Side-chain swaps in a minibinder against a bacterial phosphatidylethanolamine-binding protein

The target was a bacterial phosphatidylethanolamine-binding protein. Its site consisted of strand residues and surrounding loops, one rich in proline, glycine and alanine. All structures and binding outcomes here were computed, and none was measured experimentally.

Target sequence: MTLASSAWRDGGEIPIKYTQAGEEASPPLTWSNVPDGVASFVLIVHDVDAAVGSGTDDILHWLVWNIPAAATALAERVSSMPQLSDGTRQISATGPNYRGPGAPAAGPPHHYTFELFALDTTLDVPAVGAPPAQTRAAIVAAMAGHVRGKGVLVGLFHRQP

Starting binder, with 63 residues and three helices: SFRRYVQEETAEWKRHFEAARKYLYPDEIREIEEKIKKAEEASDEDMGEALMELIDVVYGLVF

In silico complex, binder last:
Amino acid sequence: MTLASSAWRDGGEIPIKYTQAGEEASPPLTWSNVPDGVASFVLIVHDVDAAVGSGTDDILHWLVWNIPAAATALAERVSSMPQLSDGTRQISATGPNYRGPGAPAAGPPHHYTFELFALDTTLDVPAVGAPPAQTRAAIVAAMAGHVRGKGVLVGLFHRQP
Amino acid sequence: SFRRYVQEETAEWKRHFEAARKYLYPDEIREIEEKIKKAEEASDEDMGEALMELIDVVYGLVF
């Protein structure tokens, strides 16, 4: 399975529009070569350069689940709602929304990893009523044994001086 | 309790900031430190909003 964006090439720079230095819009994402038997998708966006927790954790920027099996894309600027009309659910640490890259100007660019998981089931995990870290842990646990494919897209960013 | 949750989250986000301090400018450090103080000193009524403001500024400057 292949995850891509029309906004940057894998390993390239994330345009300012999709970062905290610009509009902080969610980026356009597309995927192809999806395996058979998919019932939903999960997207996890995280800063893998962040040395948090015991050094094995990272910073969540966006968690999206129950993306419909028929979907082949997420358009840019997904609405800030805990559940969309197609059943898609989302969080970040600050609300039902994407949080764009904000890595410090004086540090190295951070790697923002967009991971798409194709699942053979939907996930009965609420978007509201729990702390974001608890919801993320519940999604990761519920995916176990249901992943039929994965796709990864990496973007680089750090703020300008 | 919610108060304990806010206190534990404030401490965690303070650790995130301290790990990145060497990459931040003095005015950015001051902005984050003001949000930390506000979250640590907030009343029960205000603590949730103060925590969200801290998390928001750390996302914008550190991650």

The first mutant, L24D/M52E, replaced binder Leu24, which lay against target Pro104, and binder Met52, which rested on target Thr94. It was predicted to bind far worse than the start, and no reliable complex emerged. Placing acids at largely nonpolar contacts was probably costly.

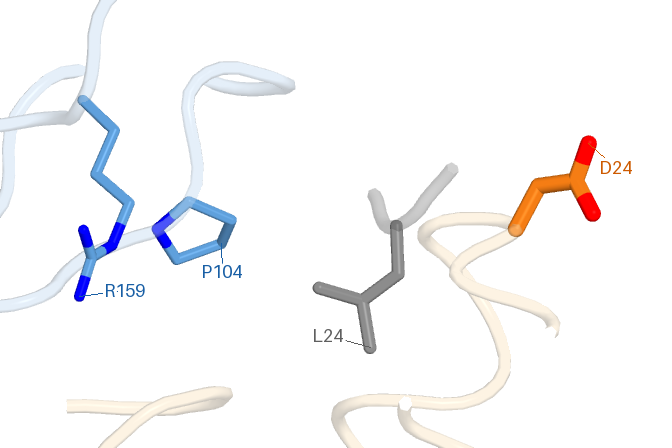
L24D beside target Pro104 and Arg159, with the old side chain gray, the new one orange and target residues blue. Here and below, any dashes link polar atoms that lie close in one sampled model; the text counts only contacts that most of the models share.

E28Y/Y59H/F63L changed binder Glu28, salt-bridged to target Arg159; binder Tyr59, which contacted target Ile59, His61, Ala93, Thr94 and Arg99 and hydrogen-bonded to the Leu60 backbone; and binder Phe63, seated on target Ala50, Val52 and Ile59. Predicted affinity was far lower. The binder could not be placed confidently, perhaps because two large aromatic anchors had shrunk together.

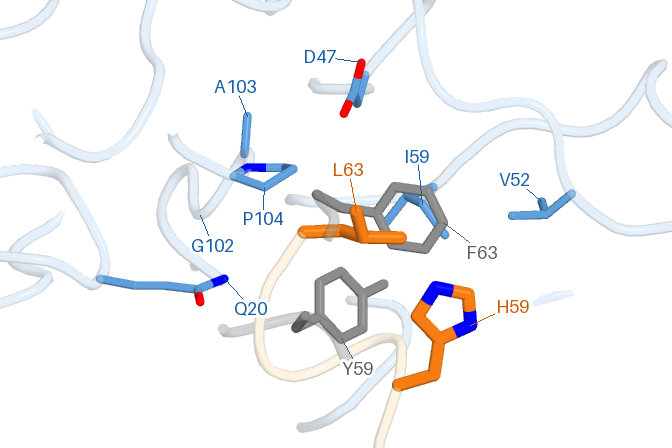
F63L and Y59H near target Val52, Ile59 and Gly102.

In Y23E/D56Y, the binder gave up Tyr23, which covered target Pro104, Gly107 and Pro108, and Asp56, which paired with target Arg99. It was predicted to bind worse. Glu23 missed target Pro108, while Tyr56 leaned on target Thr94 and Arg99 without a salt bridge. Either loss could have mattered.

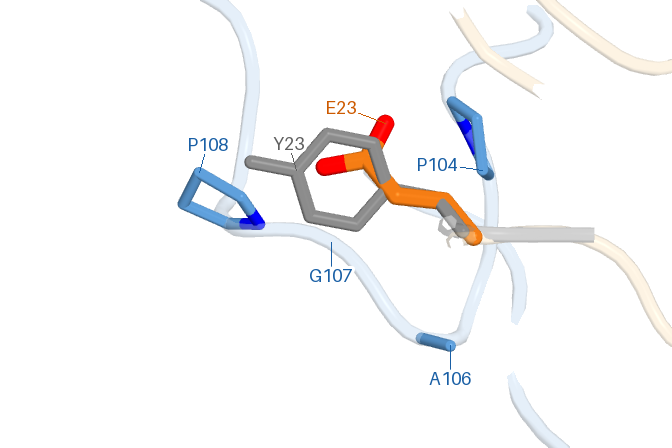
Y23E against target Pro104, Ala106, Gly107 and Pro108.

Y59M/F63I replaced the binder's Tyr59 and Phe63, both touching target Ile59, with aliphatic residues. This mutant was predicted to bind better and became the current lead. Met59 kept only target His61 and Arg99, whereas Ile63 fitted against target Asp47, Ala50, Ile59 and His61. Hydrophobic bulk apparently could substitute for rings, though the contacts did not clearly explain the gain.

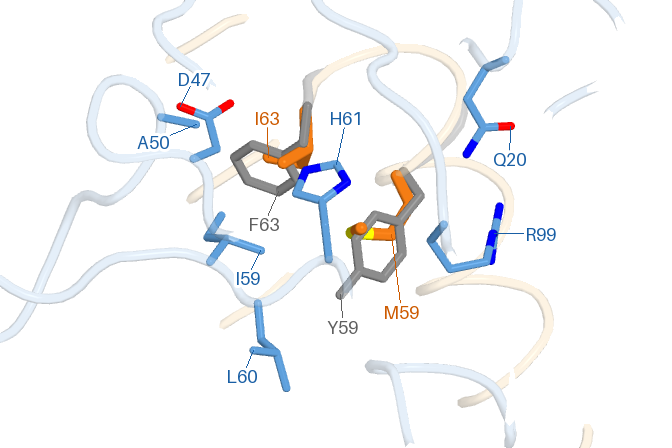
F63I and Y59M among target Asp47, Ile59, His61 and Arg99.

Next, H16D/A19F/M59L altered binder His16, lying on target Val52 and Ile59; binder Ala19, grazing target Val52; and binder Met59, against target His61 and Arg99. Predicted affinity was much lower, with no dependable binding mode. An acid facing hydrophobic residues, crowding by the new ring or leucine's branched shape could each have been responsible.

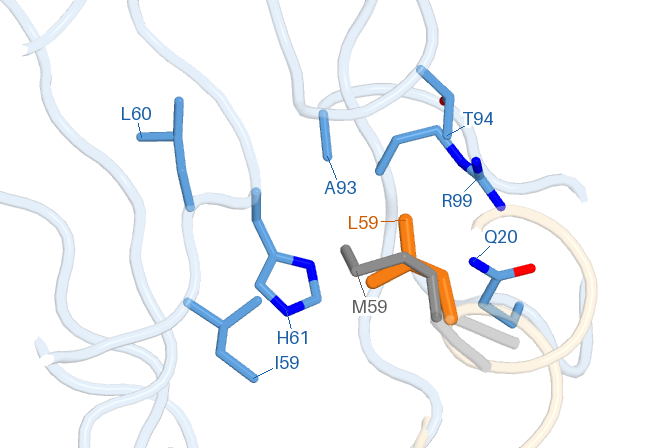
M59L laid onto the earlier design's pose, near target Ile59, His61 and Arg99.

L24M/M52S/D56E swapped the binder residues touching target Pro104, Thr94 and Arg99, respectively. It was predicted to bind worse. Glu56 preserved the salt bridge, but Met24 only brushed target Pro104 and Ser52 had no lasting contact, suggesting that lost packing was the cost.

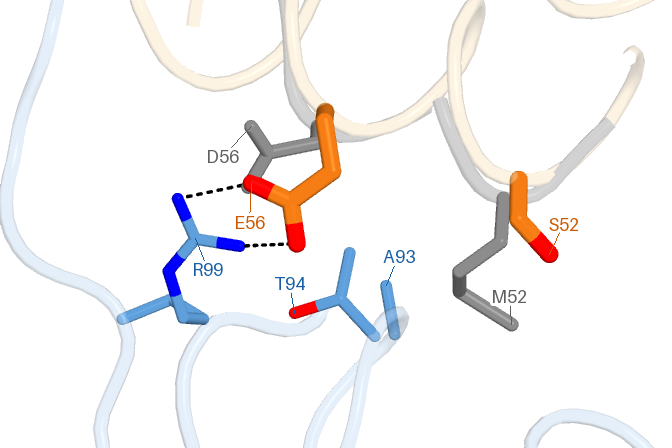
D56E and M52S with target Ala93, Thr94 and Arg99.

E28I/L61Q changed two partners of target Arg159: binder Glu28, with its salt bridge, and binder Leu61, with a backbone hydrogen bond. Predicted affinity was lower. Both links disappeared, although the backbone of binder Gly60 picked up the arginine. Removing negative charge near that residue may have hurt.

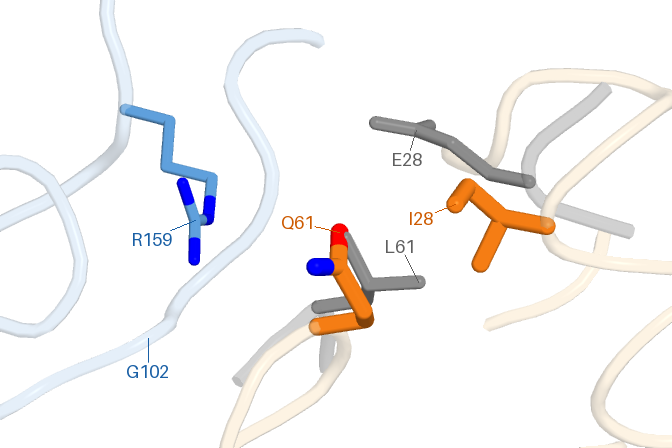
L61Q and E28I near target Gly102 and Arg159.

E12F/G60S/I63F involved binder Glu12, which had no stable contact; binder Gly60, which skimmed target Gln20, Gly102 and Arg159; and binder Ile63, on the patch around target Ala50 and Ile59. Predicted affinity was higher, making this the current lead. Phe12 lay against target Asp57 and Ile59, Ser60 hydrogen-bonded to target Arg99, and the Phe63 backbone regained bonds to target His61 and Gly102. Broader packing and added hydrogen bonds plausibly contributed, but no swap could be credited alone.

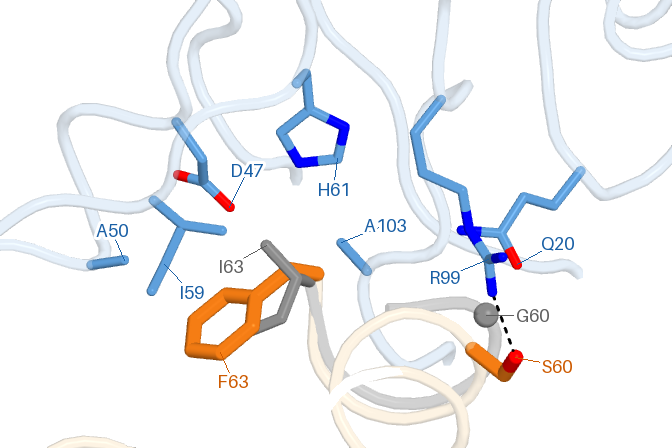
I63F and G60S among target Ala50, Ile59, His61 and Arg99.

F12H/Y23I/E28M replaced binder Phe12, on target Asp57 and Ile59; binder Tyr23, along the target's proline-rich loop; and binder Glu28, paired with target Arg159. The mutant was predicted to bind far worse. His12 lost target Ile59, Ile23 retained only target Pro104, and Met28 made no persistent contact. Three parts of the interface seemed to weaken at once.

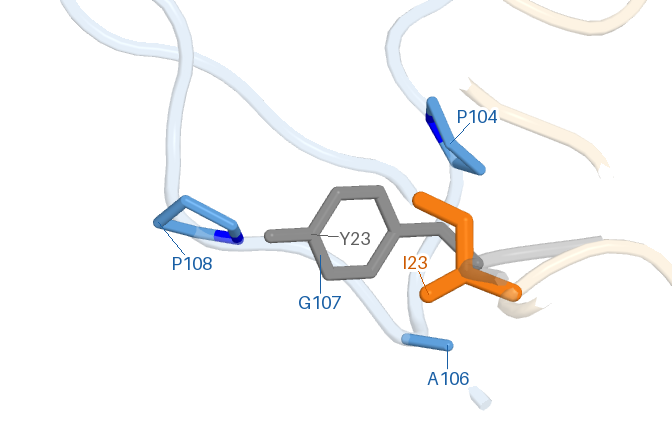
Y23I beside target Pro104, Ala106, Gly107 and Pro108.

W13Y/S60G/F63H changed binder Trp13, spanning target Ile59 and Ala93; binder Ser60, bonded to target Arg99; and binder Phe63, on target Ala50 and Ile59. Predicted affinity was lower. Tyr13 fell short of target Ala93 and Gly60 lost the hydrogen bond. His63 kept phenylalanine's contacts, so those other losses, or its more polar ring, were the likely causes.

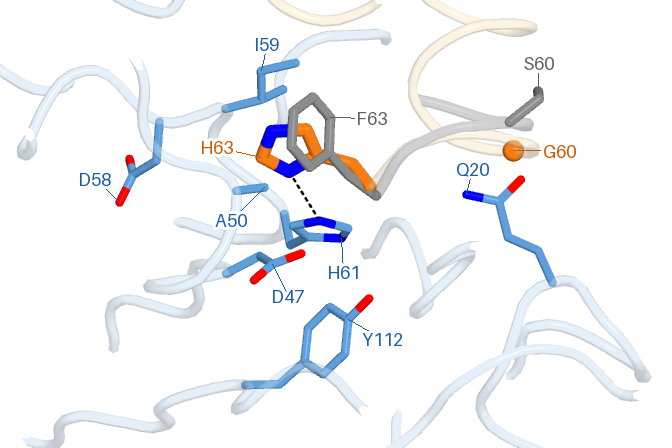
F63H and S60G near target Gln20, Ala50, Ile59 and Tyr112.

H16F/F63Q exchanged binder His16 and Phe63, which shared target Ala50 and Ile59; the histidine also hydrogen-bonded to the target backbone at Ala50 and Asp57. It was predicted to bind much worse. Phe16 packed more widely but could not form those bonds, and Gln63 lost target Ala50. The extra packing apparently did not offset the missing bonds, the amide on a hydrophobic patch, or both.

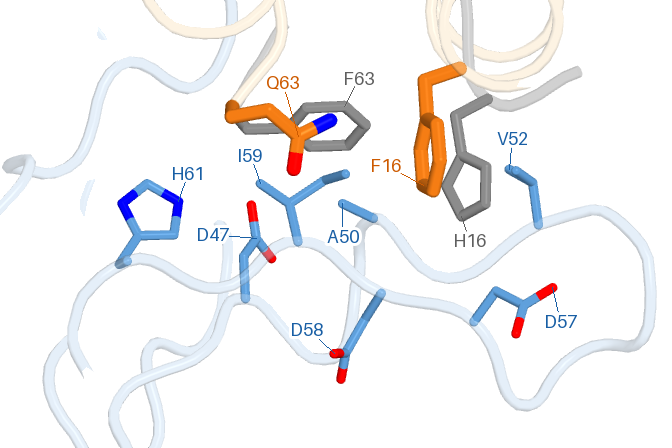
F63Q and H16F with target Ala50, Val52, Asp57 and Ile59.

Y23E/M52H/M59E replaced binder Tyr23, on the proline-rich loop; binder Met52, by then without a regular partner; and binder Met59, nestled among target Ile59, His61, Ala93, Thr94 and Arg99. Predicted affinity was far lower, and the binder's placement became uncertain. Burying a carboxylate at binder position 59 may have been expensive despite the nearby arginine.

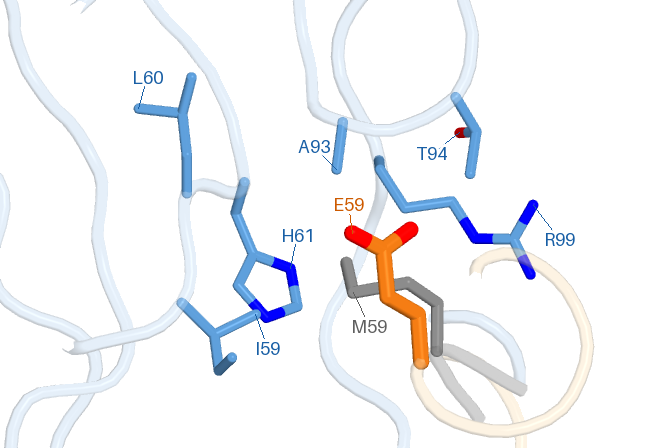
M59E laid onto the earlier design's pose, among target Ile59, His61, Ala93 and Arg99.

In Y23R/F63Y, the old binder rings had covered the target's proline-rich loop and its Ala50 and Ile59, respectively. The mutant was predicted to bind worse. Tyr63 reproduced phenylalanine's contacts, while Arg23 lost target Gly107 and Pro108. Poorer loop coverage was a plausible cause, though the added hydroxyl could not be excluded.

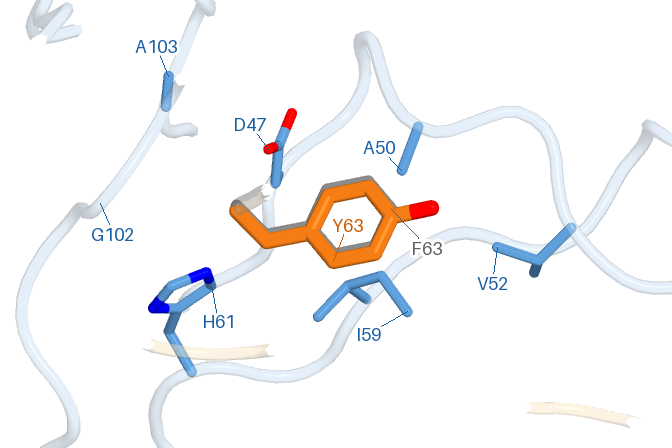
F63Y near target Asp47, Ala50, Ile59 and His61.

D46G/M59Y changed binder Asp46, which had no consistent contact, and binder Met59, packed around target His61 and Arg99 with a backbone bond to target Gln20. It was predicted to bind better and became the current lead. Tyr59 kept most of the packing and traded the Gln20 bond for one to the backbone of target Leu60. That combination probably helped, although Gly46, still outside the interface, might have acted indirectly.

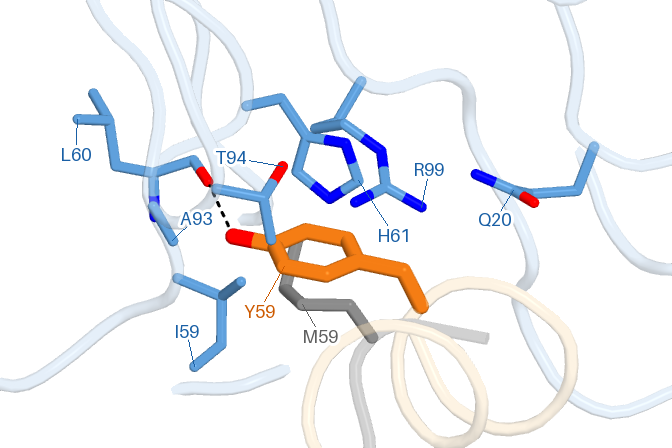
M59Y with target Gln20, Leu60, His61 and Arg99.

E28D/L61D replaced binder Glu28, salt-bridged to target Arg159, and binder Leu61, which held that arginine through packing and a backbone bond. Predicted affinity was about the same, and the current lead stayed. Asp28 lost the bridge and Asp61 made only glancing contact. Those direct links therefore seemed dispensable, perhaps because negative charge remained nearby.

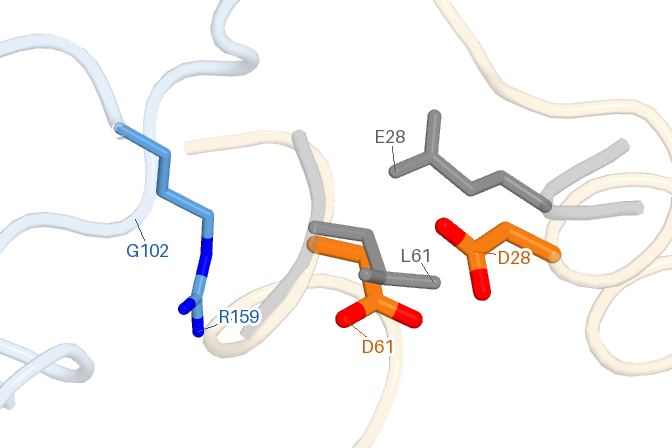
L61D and E28D near target Gly102 and Arg159.

Y23S/Y59N/L61Q put polar side chains in place of binder Tyr23, on the proline-rich loop; binder Tyr59, against target Ile59, His61, Ala93 and Arg99; and binder Leu61, on target Arg159. It was predicted to bind far worse. No convincing complex formed, probably because serine and asparagine could not supply the tyrosines' packing surface.

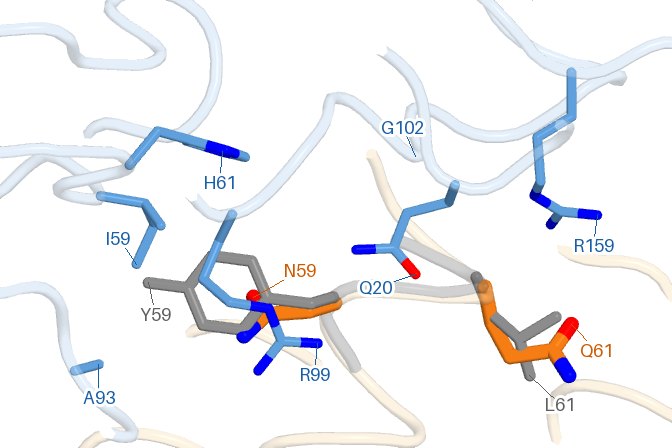
Y59N and L61Q laid onto the earlier design's pose, near target His61, Arg99 and Arg159.

Y23H/M52R swapped binder Tyr23, touching target Pro104, Ala106, Gly107 and Pro108, and binder Met52, back on target Thr94. Predicted affinity was essentially unchanged, and neither swap was kept. His23 held target Pro104 and Gly107, while Arg52 contacted target Thr94 and bonded to its backbone, close to the like charge of target Arg99. Gains and losses may have cancelled.

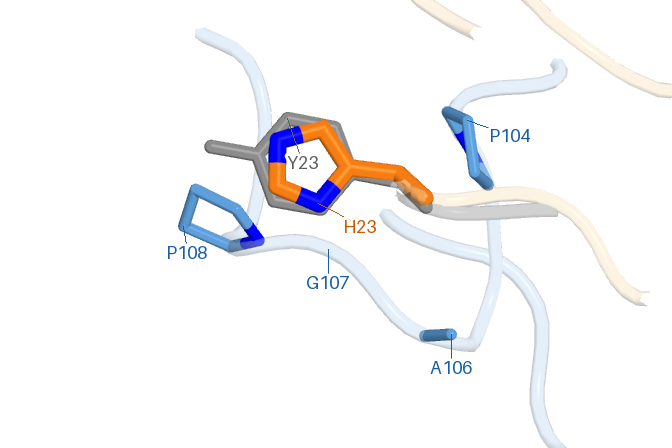
Y23H against target Pro104, Ala106, Gly107 and Pro108.

The best design came from the D46G/M59Y mutant and was predicted to bind far better than the start, with a confidently modelled interface. Because binder Tyr59 and Phe63 had returned, its net change was just E12F/D46G/G60S.

Final sequence: SFRRYVQEETAFWKRHFEAARKYLYPDEIREIEEKIKKAEEASDEGMGEALMELIDVVYSLVF

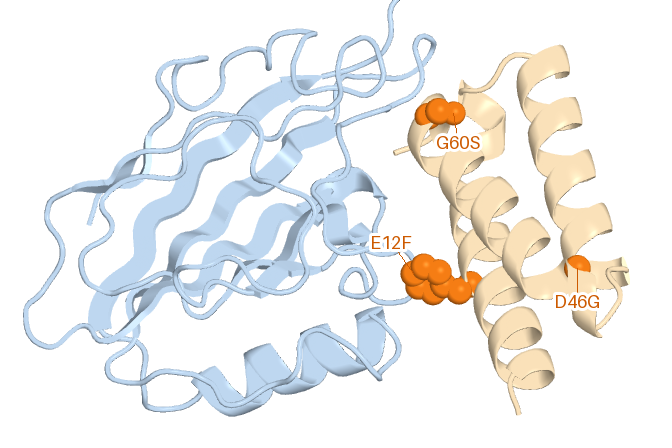
The final complex, with the target pale blue, the binder pale orange and side chains that differ from the start as orange spheres.

Overall, the predictions favored a cluster of binder rings around target Ile59: Phe12, Trp13, His16, Tyr59 and Phe63. Binder His16 and Tyr59 combined packing with hydrogen bonds to the target backbone, while the backbone of binder Phe63 engaged target His61, Gly102 and Tyr112. Methionine at binder position 59 and isoleucine at 63 were workable alternatives. The target's proline-rich loop appeared to prefer a flat ring at binder position 23, either tyrosine or, alongside Arg52, histidine.

Near target Arg99 and Arg159, the predictions favored retaining acids such as binder Asp56 and Glu28, although the latter's salt bridge was not essential. Binder Ser60 also belonged to the favored set, its backbone ultimately bonding to target Arg159. The changes to avoid were acids or small polar residues at hydrophobic contacts, especially binder position 59, and the loss of the ring at 23 or of hydrogen bonding at 16. Since every mutant combined swaps, these preferences for individual positions remained inferences.